Substitutions in a nanobody designed against a bacterial group II intron maturase-specific domain-containing protein

The starting design, a 126-residue nanobody, rests all three CDR loops on a largely helical face of a bacterial group II intron maturase-specific domain-containing protein. All structures and binding effects here are predictions and may be mistaken.

Target: MSDYSPAISRKVARKLRQTIKREWNLKSHTHLSLNDLARRINPVVTGWINYYGRFCRSELHSVLNYVNMALVKWAMRKYKRLRRRKTRADKWLKGVARRSPQLFSHWQYQSWMIRAV

Starting design: QVQLVESGGGSVQAGGSLRLSCAASGNTLLILYLGWFRQAPGKEREGVAALLRGTDNTYYADSVKGRFTVSLDNAKNTVYLQMNSLKPEDTALYYCAAKDRVPLNPDRWFKNWEYWGQGTQVTVSA

Folding the sequences together gives this model.
């Protein structure tokens, strides 16, 4: 059918980031544990990786980095020791990813590209 | 800017089978959920089956579970509904639907669908 290897476009990436920001709004879910978030997020992000990952990995990885940033903001809202401590929250999430790299499905794809989250 | 066109509806006797098709066109790269709804005369529209693109995740209304199968051909941008063991109560106008929004809360899977087809009639006689 399609012989294209279409890249995830800027438009698609923007829509996925809008989904994370507006539809998920993780900051409003501090009643959930990190494991609870993973259970909800993993099926969706797996779908994004499987569907869009054939096209262009750089745009997809940018979107997945946006998921990581949303998790950092969630942690800053949930845990008093991280409140207003973005650098500490980034290191905390990076530590979680190092200790439990399978907790979020996208960390398997990003193990070498996880920034100072 | 997504257009959905259903086909495959018709009349069949109870116990029979039909396969509905829904071809999606336009900006389909943004479409992550595809599904089927139905509306019988005098009733509210109800969700029948849905799938999440890129995964094996499918959802079915209890009334059709085990009899209906939803599937997707990504290359053709076409979602199918295989309907087996049809009953008169399955008689309805069947709509294909799609959405690009993916809620965090799974309880909202059948809510806020953005794109709709015009419907294809399925009639099951006793």
């Amino acid at each position: 059918m399609s012989d294209y290897s279409p890249a995830i476009s800027r438009k698609v990436a923007r829509k996925l980031r809008q989904t994370i920001k507006r539809e998920w709004n993780l900051k409003s879910h501090t009643h959930l544990s990190l494991n609870d978030l993973a259970r909800r997020i993993n099926p969706v992000v797996t779908g994004w990786i499987n569907y869009y990952g054939r096209f262009c990995r750089s745009e997809l990885h940018s979107v997945l980095n946006y998921v990581n940033m949303a998790l950092v903001k969630w942690a800053m809202r949930k845990y008093k020791r991280l409140r207003r401590r973005k650098t500490r929250a980034d290191k905390w999430l990076k530590g979680v990813a190092r200790r439990s790299p399978q907790l979020f499905s996208h960390w398997q794809y990003q193990s070498w590209m996880i920034r100072a989250v | 800017q997504v257009q959905l066109v259903e086909s495959g509806g018709g009349s069949v006797q109870a116990g029979g089978s039909l396969r509905l098709s829904c071809a999606a066109s336009g900006n389909t790269l943004l479409i992550l959920y595809l599904g089927w709804f139905r509306q019988a005369p005098g009733k509210e529209r109800e969700g029948v089956a849905a799938l999440l693109r890129g995964t094996d995740n499918t959802y079915y209304a209890d009334s059709v579970k085990g009899r209906f199968t939803v599937s997707l051909d990504n290359a053709k941008n076409t979602v199918y509904l295989q309907m087996n063991s049809l009953k008169p109560e399955d008689t309805a106008l069947y709509y294909c639907a799609a959405k690009d929004r993916v809620p965090l809360n799974p309880d909202r899977w059948f809510k806020n669908w953005e794109y709709w087809g015009q419907g294809t009639q399925v009639t099951v006689s006793a």

Numbering is sequential along each chain. CDR1 leucines cover target Val12, Trp48, Tyr52 and Phe55, CDR2 hydrogen-bonds to target Asn50 and Tyr51, and CDR3 stretches from target Lys15 past Glu23 and Trp24 to Arg40. Each step alters the template, the best design so far, and is compared with it.

Assuming the binder acquires asparagine in place of Arg53 (CDR2) and isoleucine in place of Leu104 (CDR3), the complex is predicted to be far less stable. Arg53 lies against target Tyr51 and hydrogen-bonds to it, while Leu104 nestles among target Trp24, Leu26, His29 and Arg40. The variant has no reliable pose; asparagine may be too short, but neither substitution is isolated.

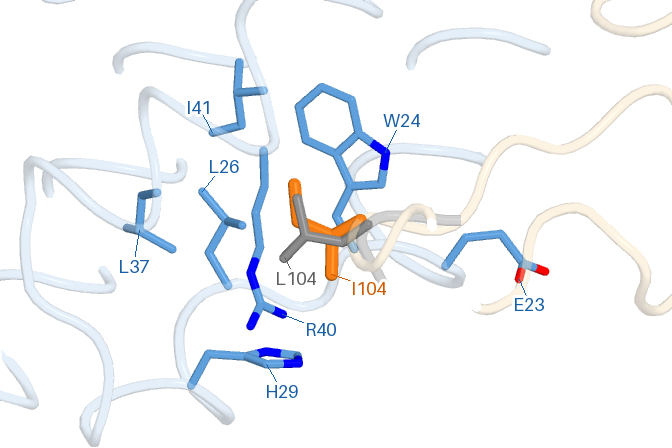
Isoleucine in place of Leu104 near target Trp24, Leu26, His29 and Arg40, with the old side chain gray, the new one orange and target residues blue. Each close-up shows one of several predicted models, with close polar atoms joined by dashes; a bond that most other predictions lack is treated as absent in the text.

With aspartate in place of Arg53 and phenylalanine in place of Leu104, the design should fall far behind the template. Again no dependable pose emerges. Aspartate may fail to reach target Tyr51, or the rigid ring may crowd the leucine's site.

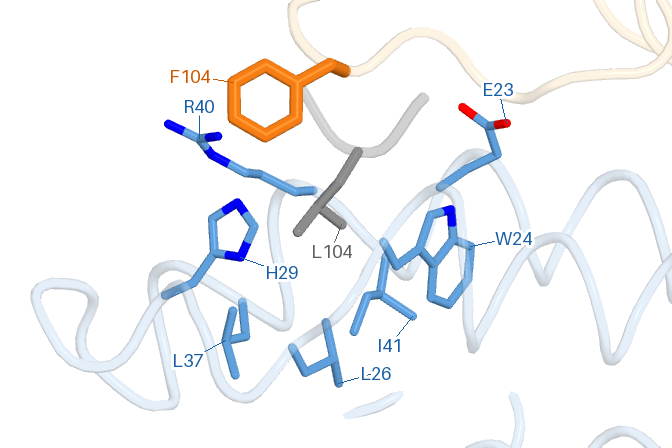
Phenylalanine in place of Leu104, overlaid on the earlier pose near target Trp24, Leu26 and His29.

Glycine in place of Asp100 and aspartate in place of Asn105, both in CDR3, leave predicted affinity about level. Glycine gives up a salt bridge to target Lys15, while Asp105 turns a glancing contact with target Arg40 into a salt bridge. The two may cancel, and the template stays.

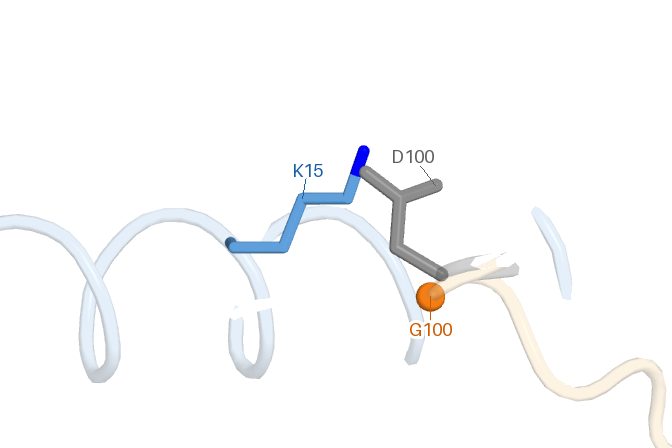
Glycine in place of Asp100, beside target Lys15.

The variant with tryptophan in place of Ile31 (CDR1) is modelled to engage the target less strongly. Isoleucine only grazes target Tyr51, and the larger ring finds no lasting partner. Binder Thr55 gains contact with target Thr46, so the contacts do not readily explain the decline.

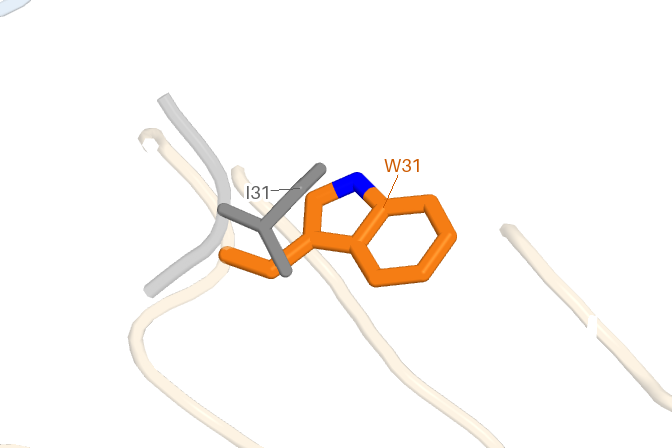
Tryptophan in place of Ile31, with no target residue close enough to draw.

The computed verdict on glycine in place of Leu30 (CDR1) and histidine in place of Arg101 (CDR3) is reduced binding. Leu30 covers target Val12 and Lys15, and Arg101 forms a salt bridge with target Glu23. The variant's pose is uncertain, but glycine has no side chain to pack and histidine is mostly uncharged, so either could contribute.

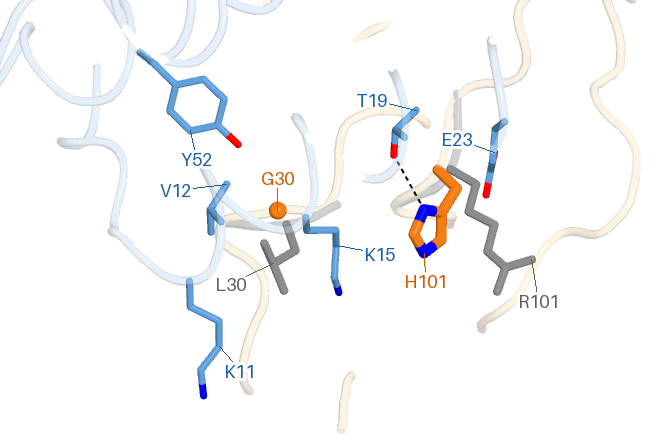
Glycine in place of Leu30 and histidine in place of Arg101, near target Val12, Lys15 and Glu23.

A variant with tyrosine in place of Arg101 and aspartate in place of Asn105 is expected to bind more strongly. Tyrosine sacrifices the salt bridge but lies across both Thr19 and Glu23 of the target. Asp105 pairs with target Arg40 and hydrogen-bonds to target His29. Broader packing and complementary charge plausibly both help, and the pair enters the template.

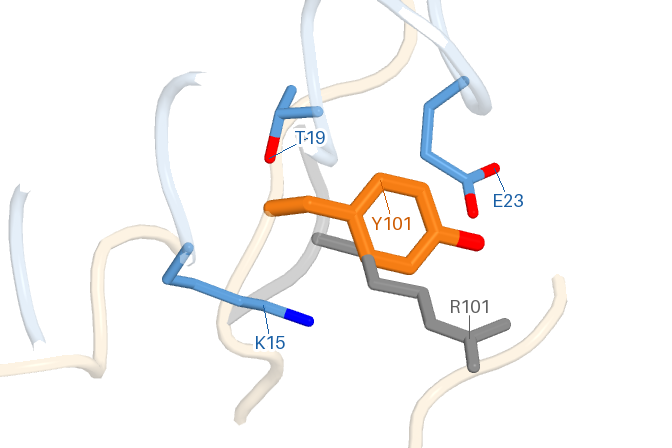
Tyrosine in place of Arg101, beside target Lys15, Thr19 and Glu23.

If CDR1 acquires lysine in place of both Thr28 and Leu32, the modelled complex becomes far less stable. Thr28 merely brushes target Tyr51, whereas Leu32 sits against target Trp48 and Tyr52. No trustworthy pose results, perhaps because added positive charge suits this aromatic patch poorly.

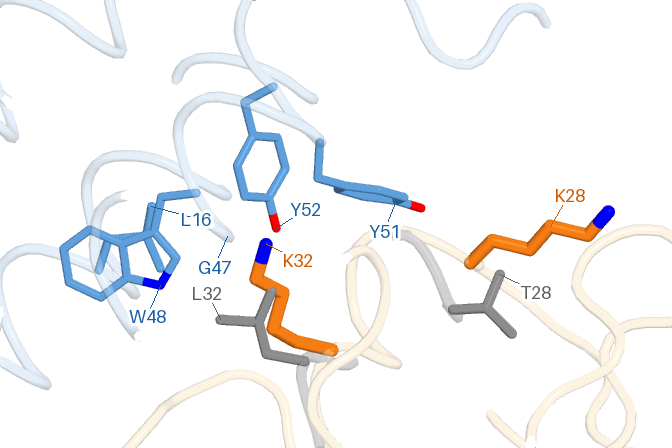
Lysines in place of Thr28 and Leu32, near target Trp48, Tyr51 and Tyr52.

Tested alone, arginine in place of Leu104 should come out far behind the template. Leucine here contacts target Trp24, His29, Arg40 and Ile41. The variant cannot be placed with confidence, and a long cation is probably ill suited to a largely nonpolar site bordered by another arginine.

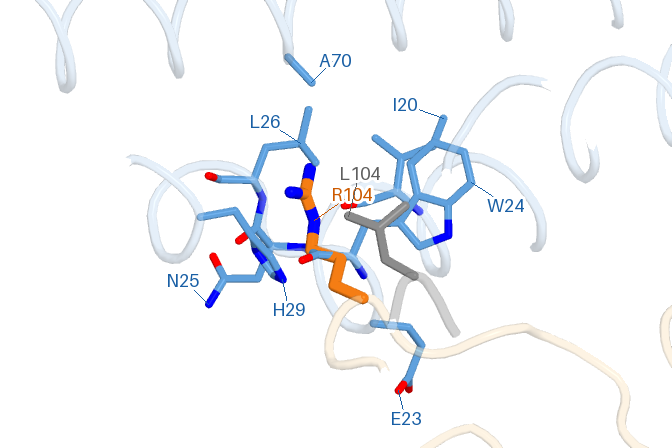
Arginine in place of Leu104, overlaid on the earlier pose near target Trp24, Leu26 and His29.

Isoleucine in place of Leu52 (CDR2) raises predicted affinity greatly. Leucine touches target Pro43 and Val44, and isoleucine in this model touches only Pro43. Elsewhere, binder Tyr101 gains a hydrogen bond to target Glu23, and binder Leu29 trades target Tyr51 for Tyr4. The local contacts do not explain the gain, though branching nearer the backbone may steady the loop. Ile52 joins the template.

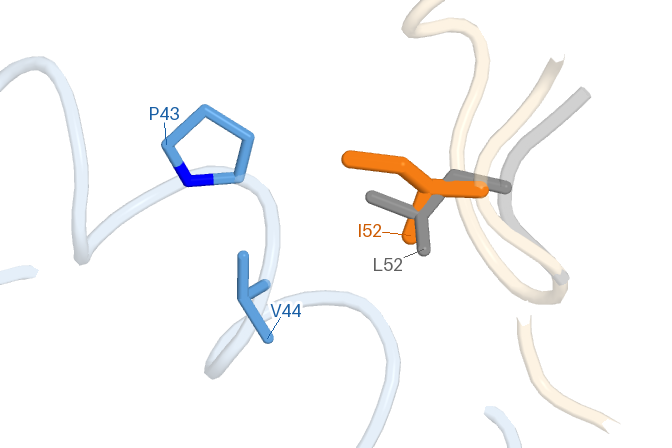
Isoleucine in place of Leu52, beside target Pro43 and Val44.

With serine in place of both Thr55 (CDR2) and Pro103 (CDR3), the binder is modelled to engage the target far less strongly. Ser55 exchanges packing on target Thr46 for a hydrogen bond to the backbone of target Pro43. Neither residue at 103 makes a lasting contact, yet binder Tyr101 loses its packing on target Thr19 and its hydrogen bond to Glu23.

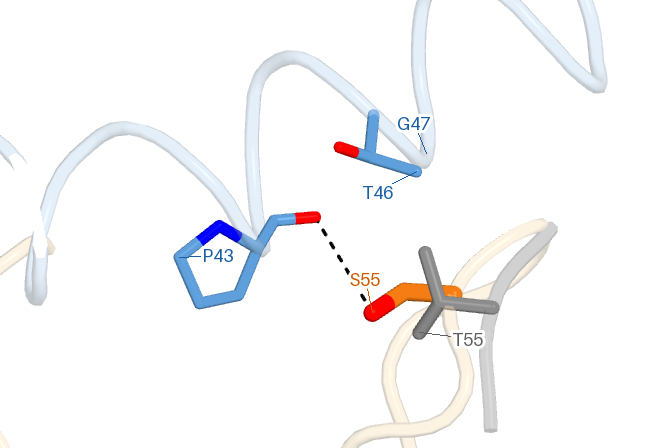
Serine in place of Thr55, beside target Pro43, Thr46 and Gly47.

For serine in place of Pro103 alone, the predicted verdict is sharply reduced binding, enough to account for the previous step. Binder Tyr101 again loses its hydrogen bond to target Glu23, and new contacts with target Trp48 and Arg40 do not compensate. Proline restricts the backbone and probably holds CDR3 in shape.

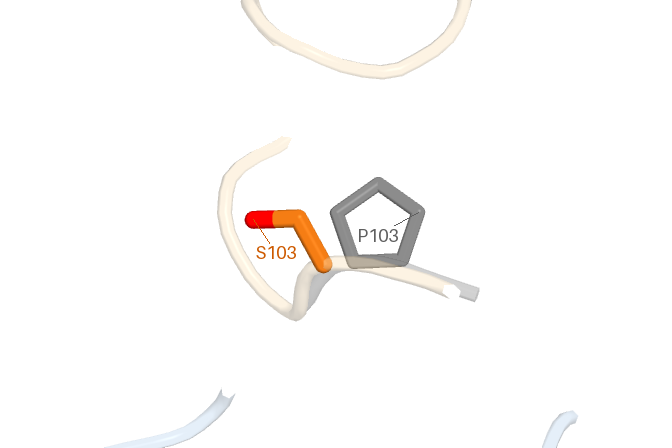
Serine in place of Pro103, with no target residue near enough to show.

Glutamate in place of Asp100 with arginine in place of Tyr101 is predicted to give much weaker binding. Despite keeping the charge, the longer glutamate loses the salt bridge to target Lys15. Arginine still touches target Glu23, but leaves Thr19 and brings its charge near target Arg22, a likely source of repulsion.

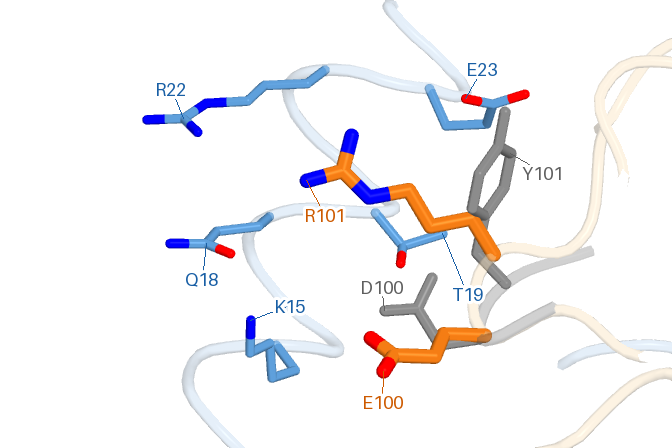
Glutamate in place of Asp100 and arginine in place of Tyr101, near target Lys15, Thr19, Arg22 and Glu23.

Given phenylalanine in place of Tyr33 (CDR1) and serine in place of Thr55, the complex is predicted to be more stable. Neither ring at 33 touches the target steadily. Ser55 hydrogen-bonds to the backbone of target Pro43, this time retaining contact with Thr46. That bond may help, although removing the tyrosine hydroxyl could act indirectly. Both substitutions are carried forward.

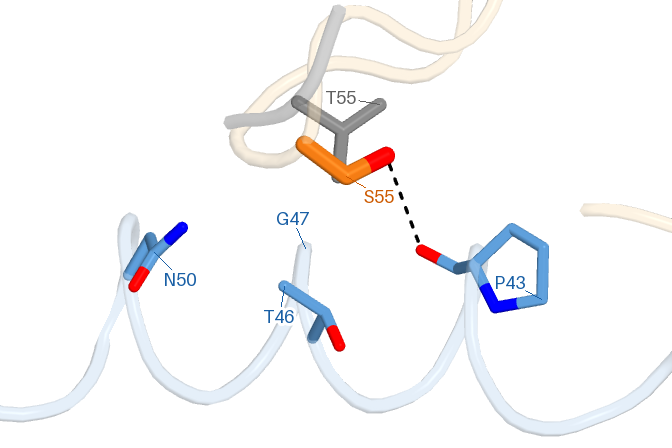
Serine in place of Thr55, near target Pro43, Thr46, Gly47 and Asn50.

Alanine in place of Leu32 with isoleucine in place of Leu104 should come out about level with the template, which is retained. Alanine loses contact with target Tyr51 and Tyr52. Ile104 keeps target Trp24, Arg40 and Ile41, adding His29 and a backbone hydrogen bond to Arg40. Its tolerance here suggests that losing Arg53 hurt the first step, although the template has since changed.

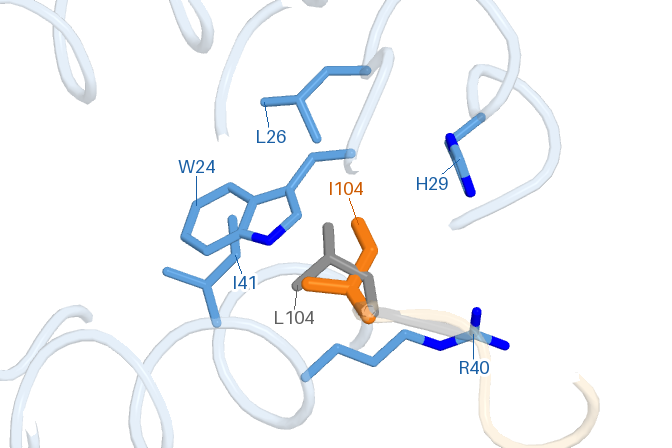
Isoleucine in place of Leu104, among target Trp24, His29, Arg40 and Ile41.

Leucine in place of Gly54 and tryptophan in place of Ser55 lower predicted affinity steeply. Leu54 reaches target Gly47, Trp48 and Tyr51 but loses glycine's backbone hydrogen bond to Asn50. Trp55 keeps the bond to target Pro43 and covers Pro43 and Val44, while binder Ile52 and Asn57 lose their contacts there. The added bulk appears to displace the rest of CDR2.

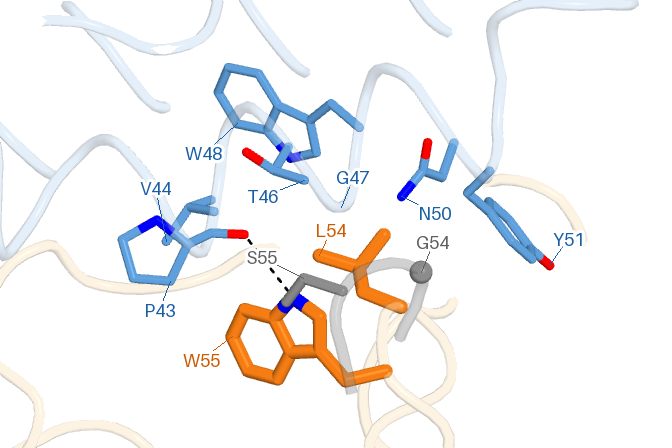
Leucine in place of Gly54 and tryptophan in place of Ser55, near target Pro43, Val44, Gly47, Asn50 and Tyr51.

Tyrosine in place of Leu30 is expected to bind on par with the template. The ring keeps leucine's contacts with target Val12 and Lys15 and adds Lys11. The site seems to accommodate a larger residue without rewarding it, and Leu30 stays.

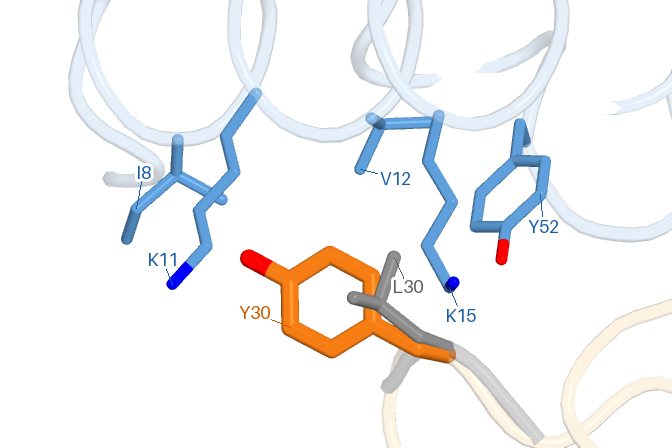
Tyrosine in place of Leu30, beside target Lys11, Val12 and Lys15.

The best design overall carries Phe33, Ile52, Ser55, Tyr101 and Asp105. It has a confidently modelled interface and is predicted to bind far better than the start.

Final design: QVQLVESGGGSVQAGGSLRLSCAASGNTLLILFLGWFRQAPGKEREGVAALIRGSDNTYYADSVKGRFTVSLDNAKNTVYLQMNSLKPEDTALYYCAAKDYVPLDPDRWFKNWEYWGQGTQVTVSA

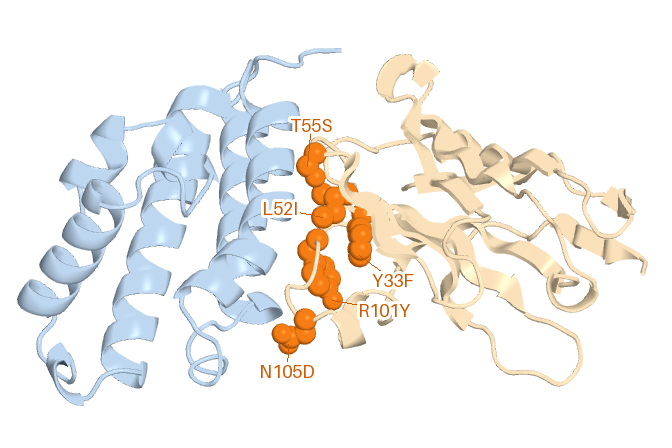
The final complex, with the target pale blue, the binder pale orange and side chains that differ from the start as orange spheres.

Against this target, the predictions favor hydrophobic side chains at binder positions 29 and 30, over target Val12, Tyr52 and Phe55. In CDR2 they favor Ile52 against target Pro43 and Val44, Arg53 along target Tyr51, and small residues at 54 and 55 that hydrogen-bond to target Asn50 and the Pro43 backbone. In CDR3 they favor aspartates at 100 and 105 facing target Lys15 and Arg40, Tyr101 across target Thr19 and Glu23, and leucine or perhaps isoleucine at 104 beside target Trp24. Binder Val102 adds a backbone hydrogen bond to that tryptophan, and binder Arg108 pairs with target Glu23. The predictions argue against replacing Pro103 with serine, or placing tryptophan at 31 or arginine at 104. On the evidence of paired substitutions, they also disfavor shortening Arg53, bulk at 54 and 55, and lysines at 28 and 32.